The target is an antibiotic biosynthesis monooxygenase from Streptomyces.

Target sequence: MTPNQDTTLSAVAFARARRGRAAELGDLLVRLAERSRTEEGCLECRVHRDLADPDLFVCYERWASEEAVARHLAQPHVKQFMDRRMEYLQRDLDVHRLGPAGPATEPEAPGAPARPAPPPARSQT

Starting nanobody, numbered sequentially along the chain: EVQLQESGGGLVQAGGSLRLSCAASGRTSSIYFMGWFRQAPGKEREFVAEINWETGSTYYADSVKGRFTISRDNAKNTVYLQMNSLKPEDTAVYYCAAVELELFVIRYWGQGTQVTVSS

Predicted starting complex, target first:
Amino acid sequence: MTPNQDTTLSAVAFARARRGRAAELGDLLVRLAERSRTEEGCLECRVHRDLADPDLFVCYERWASEEAVARHLAQPHVKQFMDRRMEYLQRDLDVHRLGPAGPATEPEAPGAPARPAPPPARSQT
Amino acid sequence: EVQLQESGGGLVQAGGSLRLSCAASGRTSSIYFMGWFRQAPGKEREFVAEINWETGSTYYADSVKGRFTISRDNAKNTVYLQMNSLKPEDTAVYYCAAVELELFVIRYWGQGTQVTVSS
Repeated sequence: MTPNQDTTLSAVAFARARRGRAAELGDLLVRLAERSRTEEGCLECRVHRDLADPDLFVCYERWASEEAVARHLAQPHVKQFMDRRMEYLQRDLDVHRLGPAGPATEPEAPGAPARPAPPPARSQT
Repeated sequence: EVQLQESGGGLVQAGGSLRLSCAASGRTSSIYFMGWFRQAPGKEREFVAEINWETGSTYYADSVKGRFTISRDNAKNTVYLQMNSLKPEDTAVYYCAAVELELFVIRYWGQGTQVTVSS
């Protein structure tokens, strides 16, 4: 399968907990990611803890399409988190939307495996 | 996209009051929150207050709680920040912000309005 890089959407979010709220924030973010991974079109949803700063979490998401992200953001559990986020955060989420930096990289990796077969027709929503 | 226009900044004596306004225009149907941030010279932009666009629920930074009130007028697509008991420490550029939940979390900023509190 060849990913369609023009339709794939990614974001990274930095979430900094209020003092004393890191355990609660971490639990909320992990559960949010667990729910997100079950949604159609979620390609990746991961929560990381900064190794030097116990109050900092970094969340990475990758979705198959704009429609998938729109459905995700409309979910009640996402809105519930957003409505209460400032109870747990020292400052608002720092979100960076990501796209490919250029066309898919092909040739520079010597020994790259034989390229995948052409993808099936796109069908994800 | 959303355009934000702040107004109401100015010079005010300590202990005084000032009301900021922020009008939203453009594609406003996806706005989830509106709010205010501020930035004093040499400091990071900091959160001040936020209102949920649909429900009217509010949240405030500890440094302004009890002194500032955020409110909205749905008919005018406008959010207000009533700032009472102003202190010199409140001197900053105040930025209106709007948050959409559409392509992840999208935040829009106004151009900022200066608030100066003199002793």

Every structure and every effect on binding described here comes from computation, not experiment.

Round 1 makes the mutation Tyr32→Leu in the binder's CDR1, where the tyrosine rests against target Lys79 and hydrogen-bonds to Asp83. The variant shows poorer predicted binding and is set aside. No reliable binding mode emerges for it. Leucine is shorter and has no hydroxyl, so losing the bond to Asp83 is a likely cause.

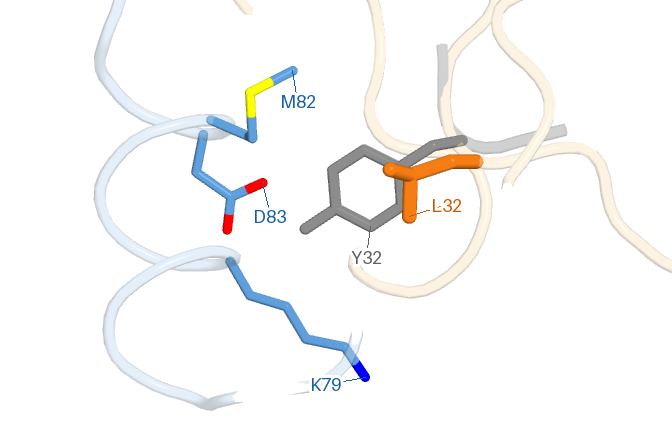
Tyr32→Leu near target Lys79, Met82 and Asp83, with the old side chain gray, the new one orange and target residues blue. The close-ups each come from a single predicted structure, whose polar contacts are dashed; the text follows the consensus of the predictions, so the two can differ.

Round 2 tries Phe104→Trp in CDR3. The phenylalanine lies against target Leu9, Ser10, Ala11, Glu61, Trp63, Val69 and Arg97. Predicted binding remains comparable, and Phe104 stays. Tryptophan keeps Ala11, Trp63, Val69 and Arg97 but gives up the rest, while binder Val105 loses touch with target Val95. This largely nonpolar site seems to accept a bigger ring without rewarding it.

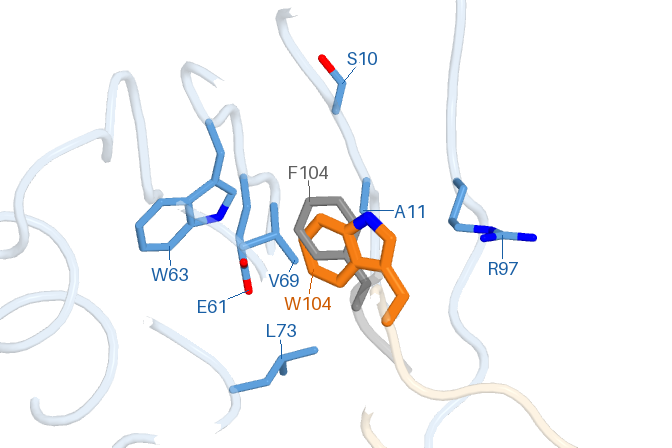
Phe104→Trp among target Ala11, Trp63, Val69 and Arg97.

Round 3 introduces Tyr59→Leu in CDR2, where the ring contacts Met86 and Glu87 on a target helix. With this mutation, the modelled binder appears to bind more tightly, and it becomes the best design so far. Leucine touches the same residues, so the contacts alone do not explain the gain. A compact aliphatic group may simply fit better against the methionine.

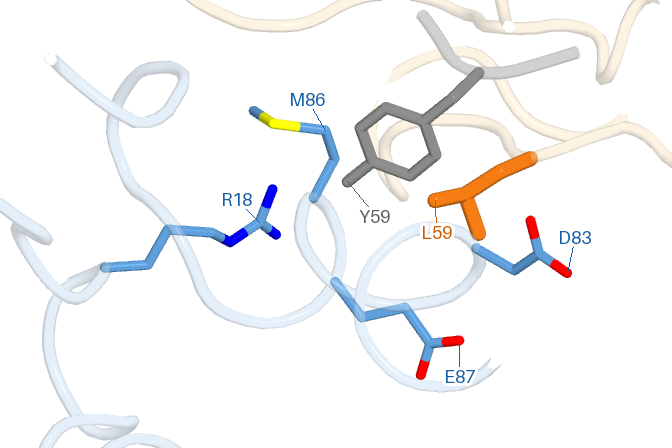
Tyr59→Leu beside target Met86 and Glu87.

Round 4 tests Glu50→Tyr, replacing a CDR2 residue that forms a salt bridge with target Arg85. The variant shows much poorer predicted binding and is dropped. It cannot be placed on the target with confidence. Trading a carboxylate for a bulky neutral ring probably leaves the arginine without a partner and may crowd its surroundings.

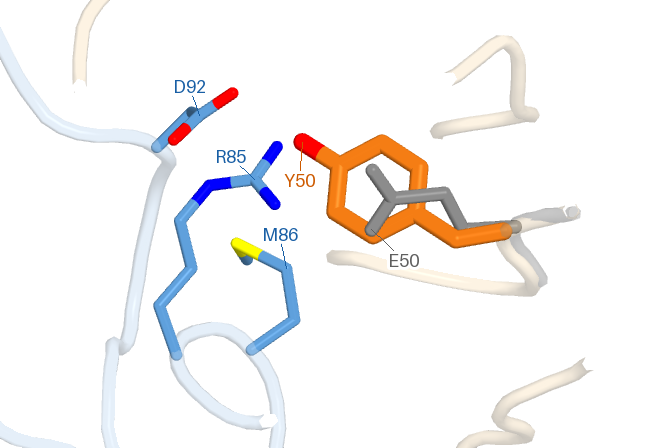
Glu50→Tyr, laid onto the earlier design's pose, near target Arg85, Met86 and Asp92.

Round 5 combines Phe33→Leu in CDR1 with Val105→Ile in CDR3. The phenylalanine covers target Met82, Asp83 and Arg85, and the valine touches Met82. Predicted binding improves, and both mutations enter the best design so far. Leu33 only grazes the old partners, while the longer Ile105 reaches Leu73 as well as Met82. Elsewhere, binder Tyr32 settles against Asp83, and Phe104 loses Ser10, Ala11 and Trp63. The nonpolar side chains may fit better around Met82, but neither mutation can be credited alone.

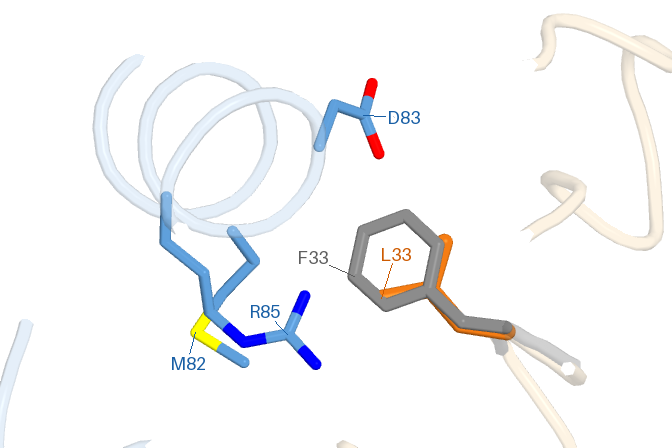
Phe33→Leu beside target Met82, Asp83 and Arg85.

Round 6 makes Leu33→Glu, at the leucine that lightly touches target Met82, Asp83 and Arg85. The modelled binder appears to bind far less tightly, so leucine stays. There is no dependable structure of the complex. Although glutamate could in principle pair with Arg85, it would also lie near the acidic Asp83 and the nonpolar Met82.

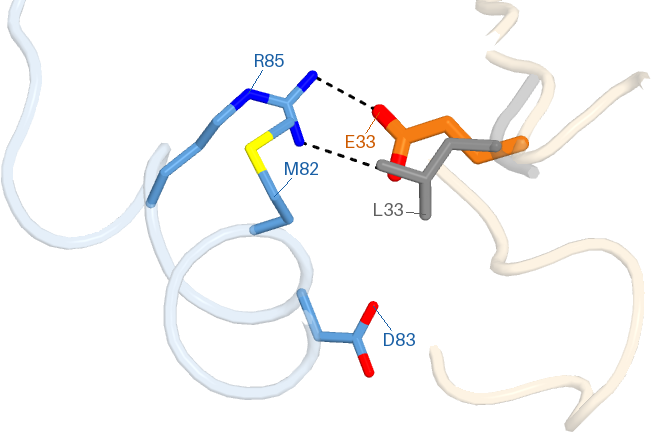
Leu33→Glu near target Met82, Asp83 and Arg85.

Round 7 puts the opposite charge at that same lightly contacting position, with Leu33→Lys. This variant shows much poorer predicted binding, again without a reliable binding mode, and is discarded. Either charge would have a like-charged neighbor on the target, and either would be costly to shield from water beside Met82. The position seems to need an uncharged side chain even though its contacts are light.

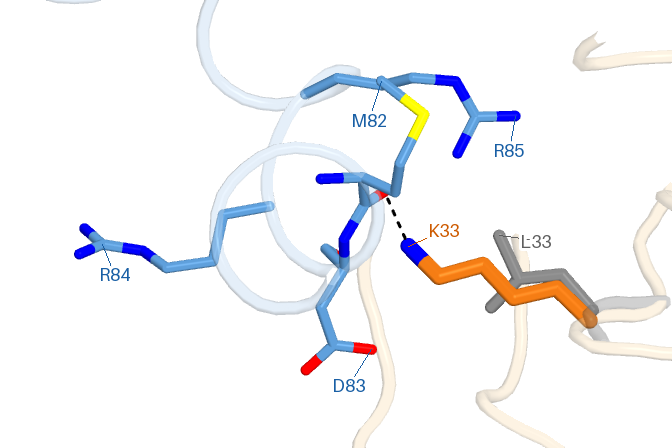
Leu33→Lys near target Met82, Asp83, Arg84 and Arg85.

Round 8 pairs Leu59→Asn with Leu103→Tyr in CDR3. Leu59 by now contacts target Arg84, Met86 and Glu87, and Leu103 lies on Glu66 and Val69 of another helix. Predicted binding deteriorates, and neither mutation is kept. Asn59 merely brushes residues 83, 84, 86 and 87 of the target, while Tyr103 keeps Glu66 but exchanges Val69 for Ala70. Weaker nonpolar packing at either site could be responsible.

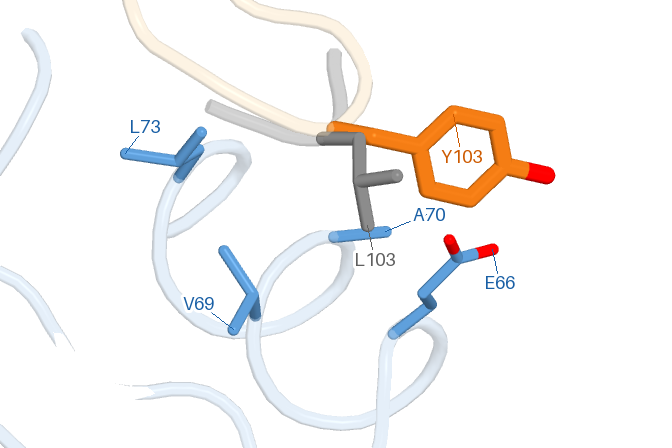
Leu103→Tyr beside target Glu66, Val69, Ala70 and Leu73.

Round 9 applies Leu59→Tyr, restoring the starting residue where leucine meets target Arg84, Met86 and Glu87. The modelled binder appears to bind less tightly, and Leu59 remains. Tyrosine retains Met86 and Glu87 but misses Arg84. The result agrees with round 3 and suggests that leucine's shape suits this surface better than a flat ring.

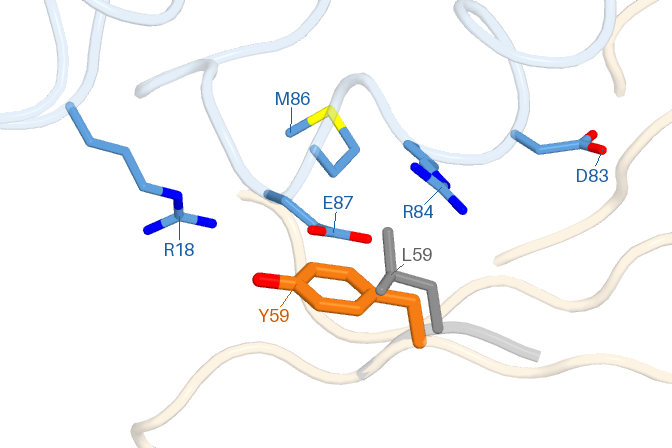
Leu59→Tyr near target Arg84, Met86 and Glu87.

Round 10 tries Leu59→Asp against the same three target residues. The variant shows much poorer predicted binding and is not kept. Its position on the target is unresolved. Aspartate is close to leucine in size, but it probably both forfeits the packing on Met86 and repels Glu87.

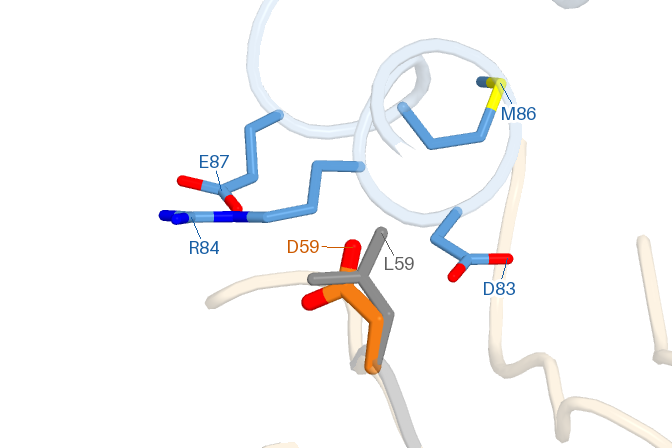
Leu59→Asp, laid onto the earlier design's pose, near target Asp83, Arg84, Met86 and Glu87.

Round 11 makes Asn52→Tyr in CDR2, where the asparagine hydrogen-bonds to target Asp83. Predicted binding deteriorates sharply, so Asn52 stays. No trustworthy complex is obtained. Tyrosine can also donate a hydrogen bond, but its hydroxyl lies much farther from the backbone, and the ring may not fit where the small amide does.

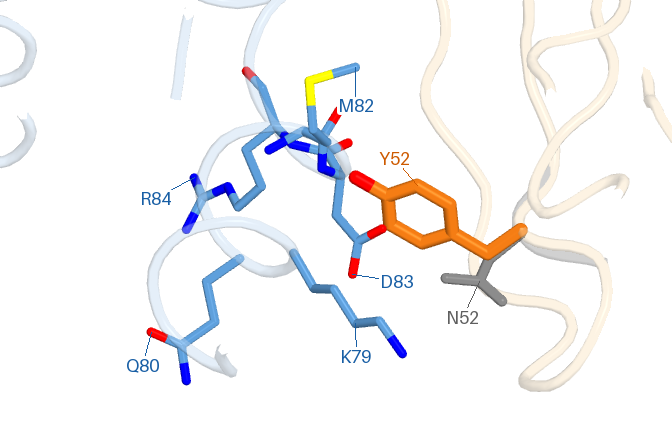
Asn52→Tyr, laid onto the earlier design's pose, near target Lys79, Met82 and Asp83.

Round 12 tests Phe104→Asp. In the best design so far, this ring rests on Leu9 and Arg97, both in target strands. The modelled binder appears to bind far less tightly, and the mutation is dropped. The variant finds no convincing placement. Any attraction to Arg97 apparently fails to replace a broad nonpolar surface, which phenylalanine and tryptophan both supply.

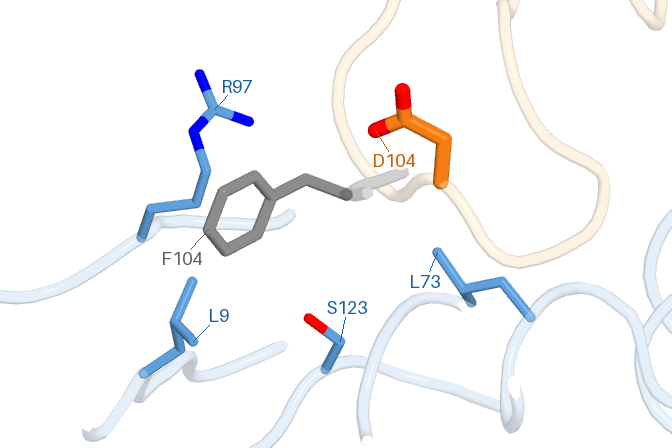
Phe104→Asp, laid onto the earlier design's pose, near target Leu9, Leu73 and Arg97.

Round 13 introduces Glu102→Ile, at a CDR3 residue that just skims target Ala70 and Leu73. The variant shows essentially unchanged predicted binding, and Glu102 is retained. Isoleucine makes the same faint contacts, so this position is probably too peripheral for added hydrophobicity to count.

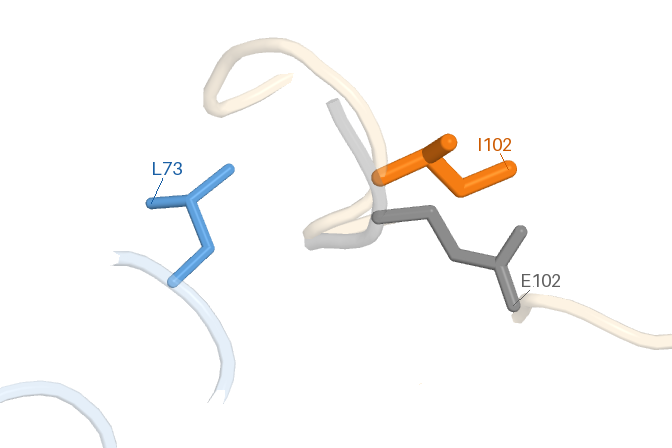
Glu102→Ile near target Leu73.

Round 14 shortens a side chain with Leu103→Val, where leucine touches target Glu66 and Val69. Predicted binding improves, and this becomes the best design so far. Valine keeps both contacts, and binder framework residue Phe37 gains one with target Met86. The smaller side chain may let the whole binder seat slightly differently, although the local contacts do not account for the gain.

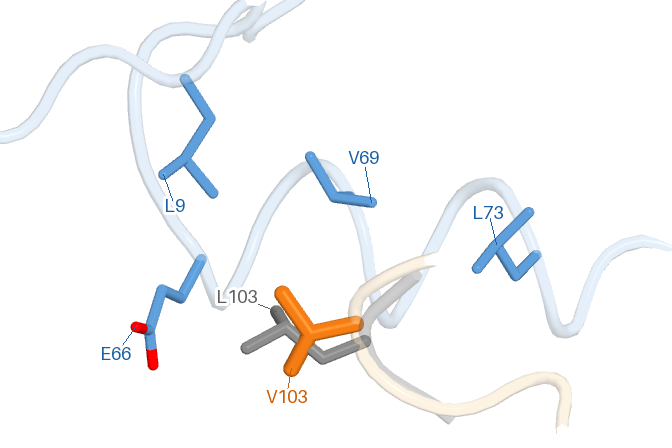
Leu103→Val beside target Leu9, Glu66, Val69 and Leu73.

Round 15 makes Glu100→Val at a CDR3 position with no lasting contact with the target. The modelled binder appears to bind just as tightly, and Glu100 stays. Valine makes no steady contact either, which probably explains why removing the charge matters so little.

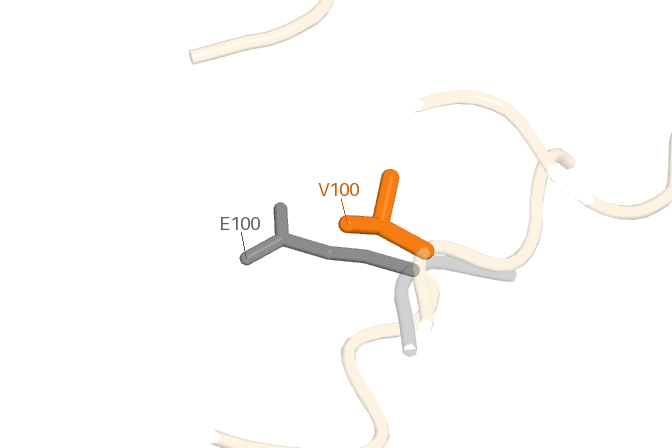
Glu100→Val, with no target residue close enough to be drawn.

Round 16 combines Leu59→Tyr with Arg107→Thr in CDR3. Leu59 contacts target Arg84, Met86 and Glu87. Arg107 reaches a target loop, where it lies against Asp92, forms a salt bridge with it and hydrogen-bonds to the backbone of Leu93. The variant shows much poorer predicted binding, has no reliable binding mode and is set aside. Tyr59 alone caused a more modest loss in round 9, so the short, neutral threonine probably adds to the damage, though it is not tested by itself.

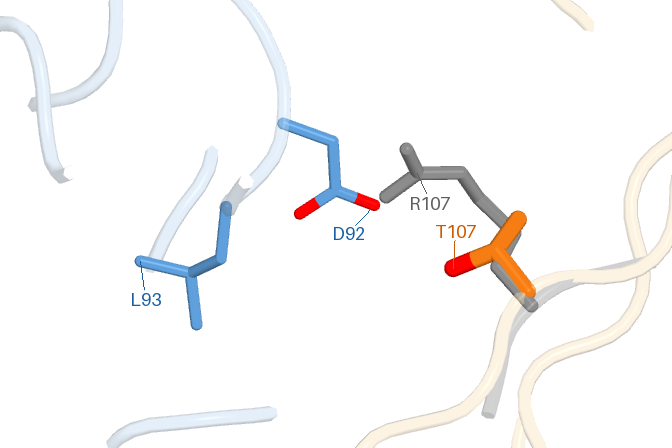
Arg107→Thr, laid onto the earlier design's pose, near target Asp92 and Leu93.

Round 17 pairs Glu100→Val, at the position without steady contacts, with Arg107→Lys, at the arginine that engages target Asp92 and Leu93. Predicted binding remains comparable, and neither mutation is adopted. Val100 still has no steady partner. Lys107 preserves the salt bridge but loses the packing on Asp92 and the bond to Leu93, and binder Phe37 loses Met86. Since Val100 alone made little difference, positive charge seems to be the main requirement at position 107.

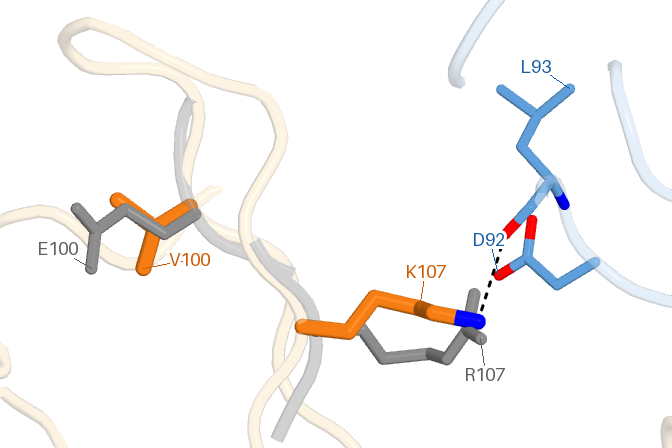
Arg107→Lys and Glu100→Val, shown with target Asp92 and Leu93.

The best design overall is the one from round 14, carrying Phe33→Leu, Tyr59→Leu, Leu103→Val and Val105→Ile. It is predicted to bind far better than the starting nanobody, with moderate confidence in the modelled interface.

Final sequence: EVQLQESGGGLVQAGGSLRLSCAASGRTSSIYLMGWFRQAPGKEREFVAEINWETGSTLYADSVKGRFTISRDNAKNTVYLQMNSLKPEDTAVYYCAAVELEVFIIRYWGQGTQVTVSS

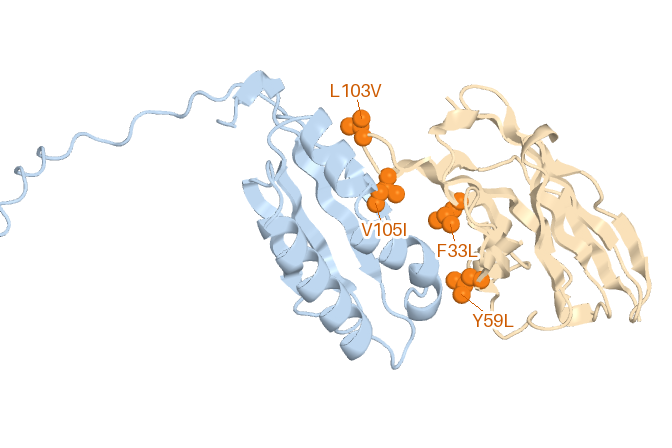
The final complex, with the target pale blue, the binder pale orange and the side chains that differ from the start as orange spheres.

The predictions favor a binder that covers this target's nonpolar patches with mostly aliphatic side chains. Binder Leu33, Leu101 and Ile105 gather around target Met82, with Ile105 also reaching Leu73. Leucine is the best residue tried at position 59, against Met86, and valine at 103, against Glu66 and Val69. Position 104 favors an aromatic ring, which in the final design lies on Leu9 and Arg97.

Around this packing, the predictions favor matched polar partners: binder Tyr32 and Asn52 for target Asp83, Glu50 for Arg85, and arginine or lysine at 107 for Asp92. Framework residues Phe37 and Phe47 on Met86, and Glu44 with Gln90 and Arg91, also belong to the modelled interface but are untested. Positions 100 and 102 appear tolerant of the swaps tried. The changes to avoid are either charge at 33, an acid at 59 or 104, a bulky ring at 50 or 52, and removal of the polar groups that meet the target's charges.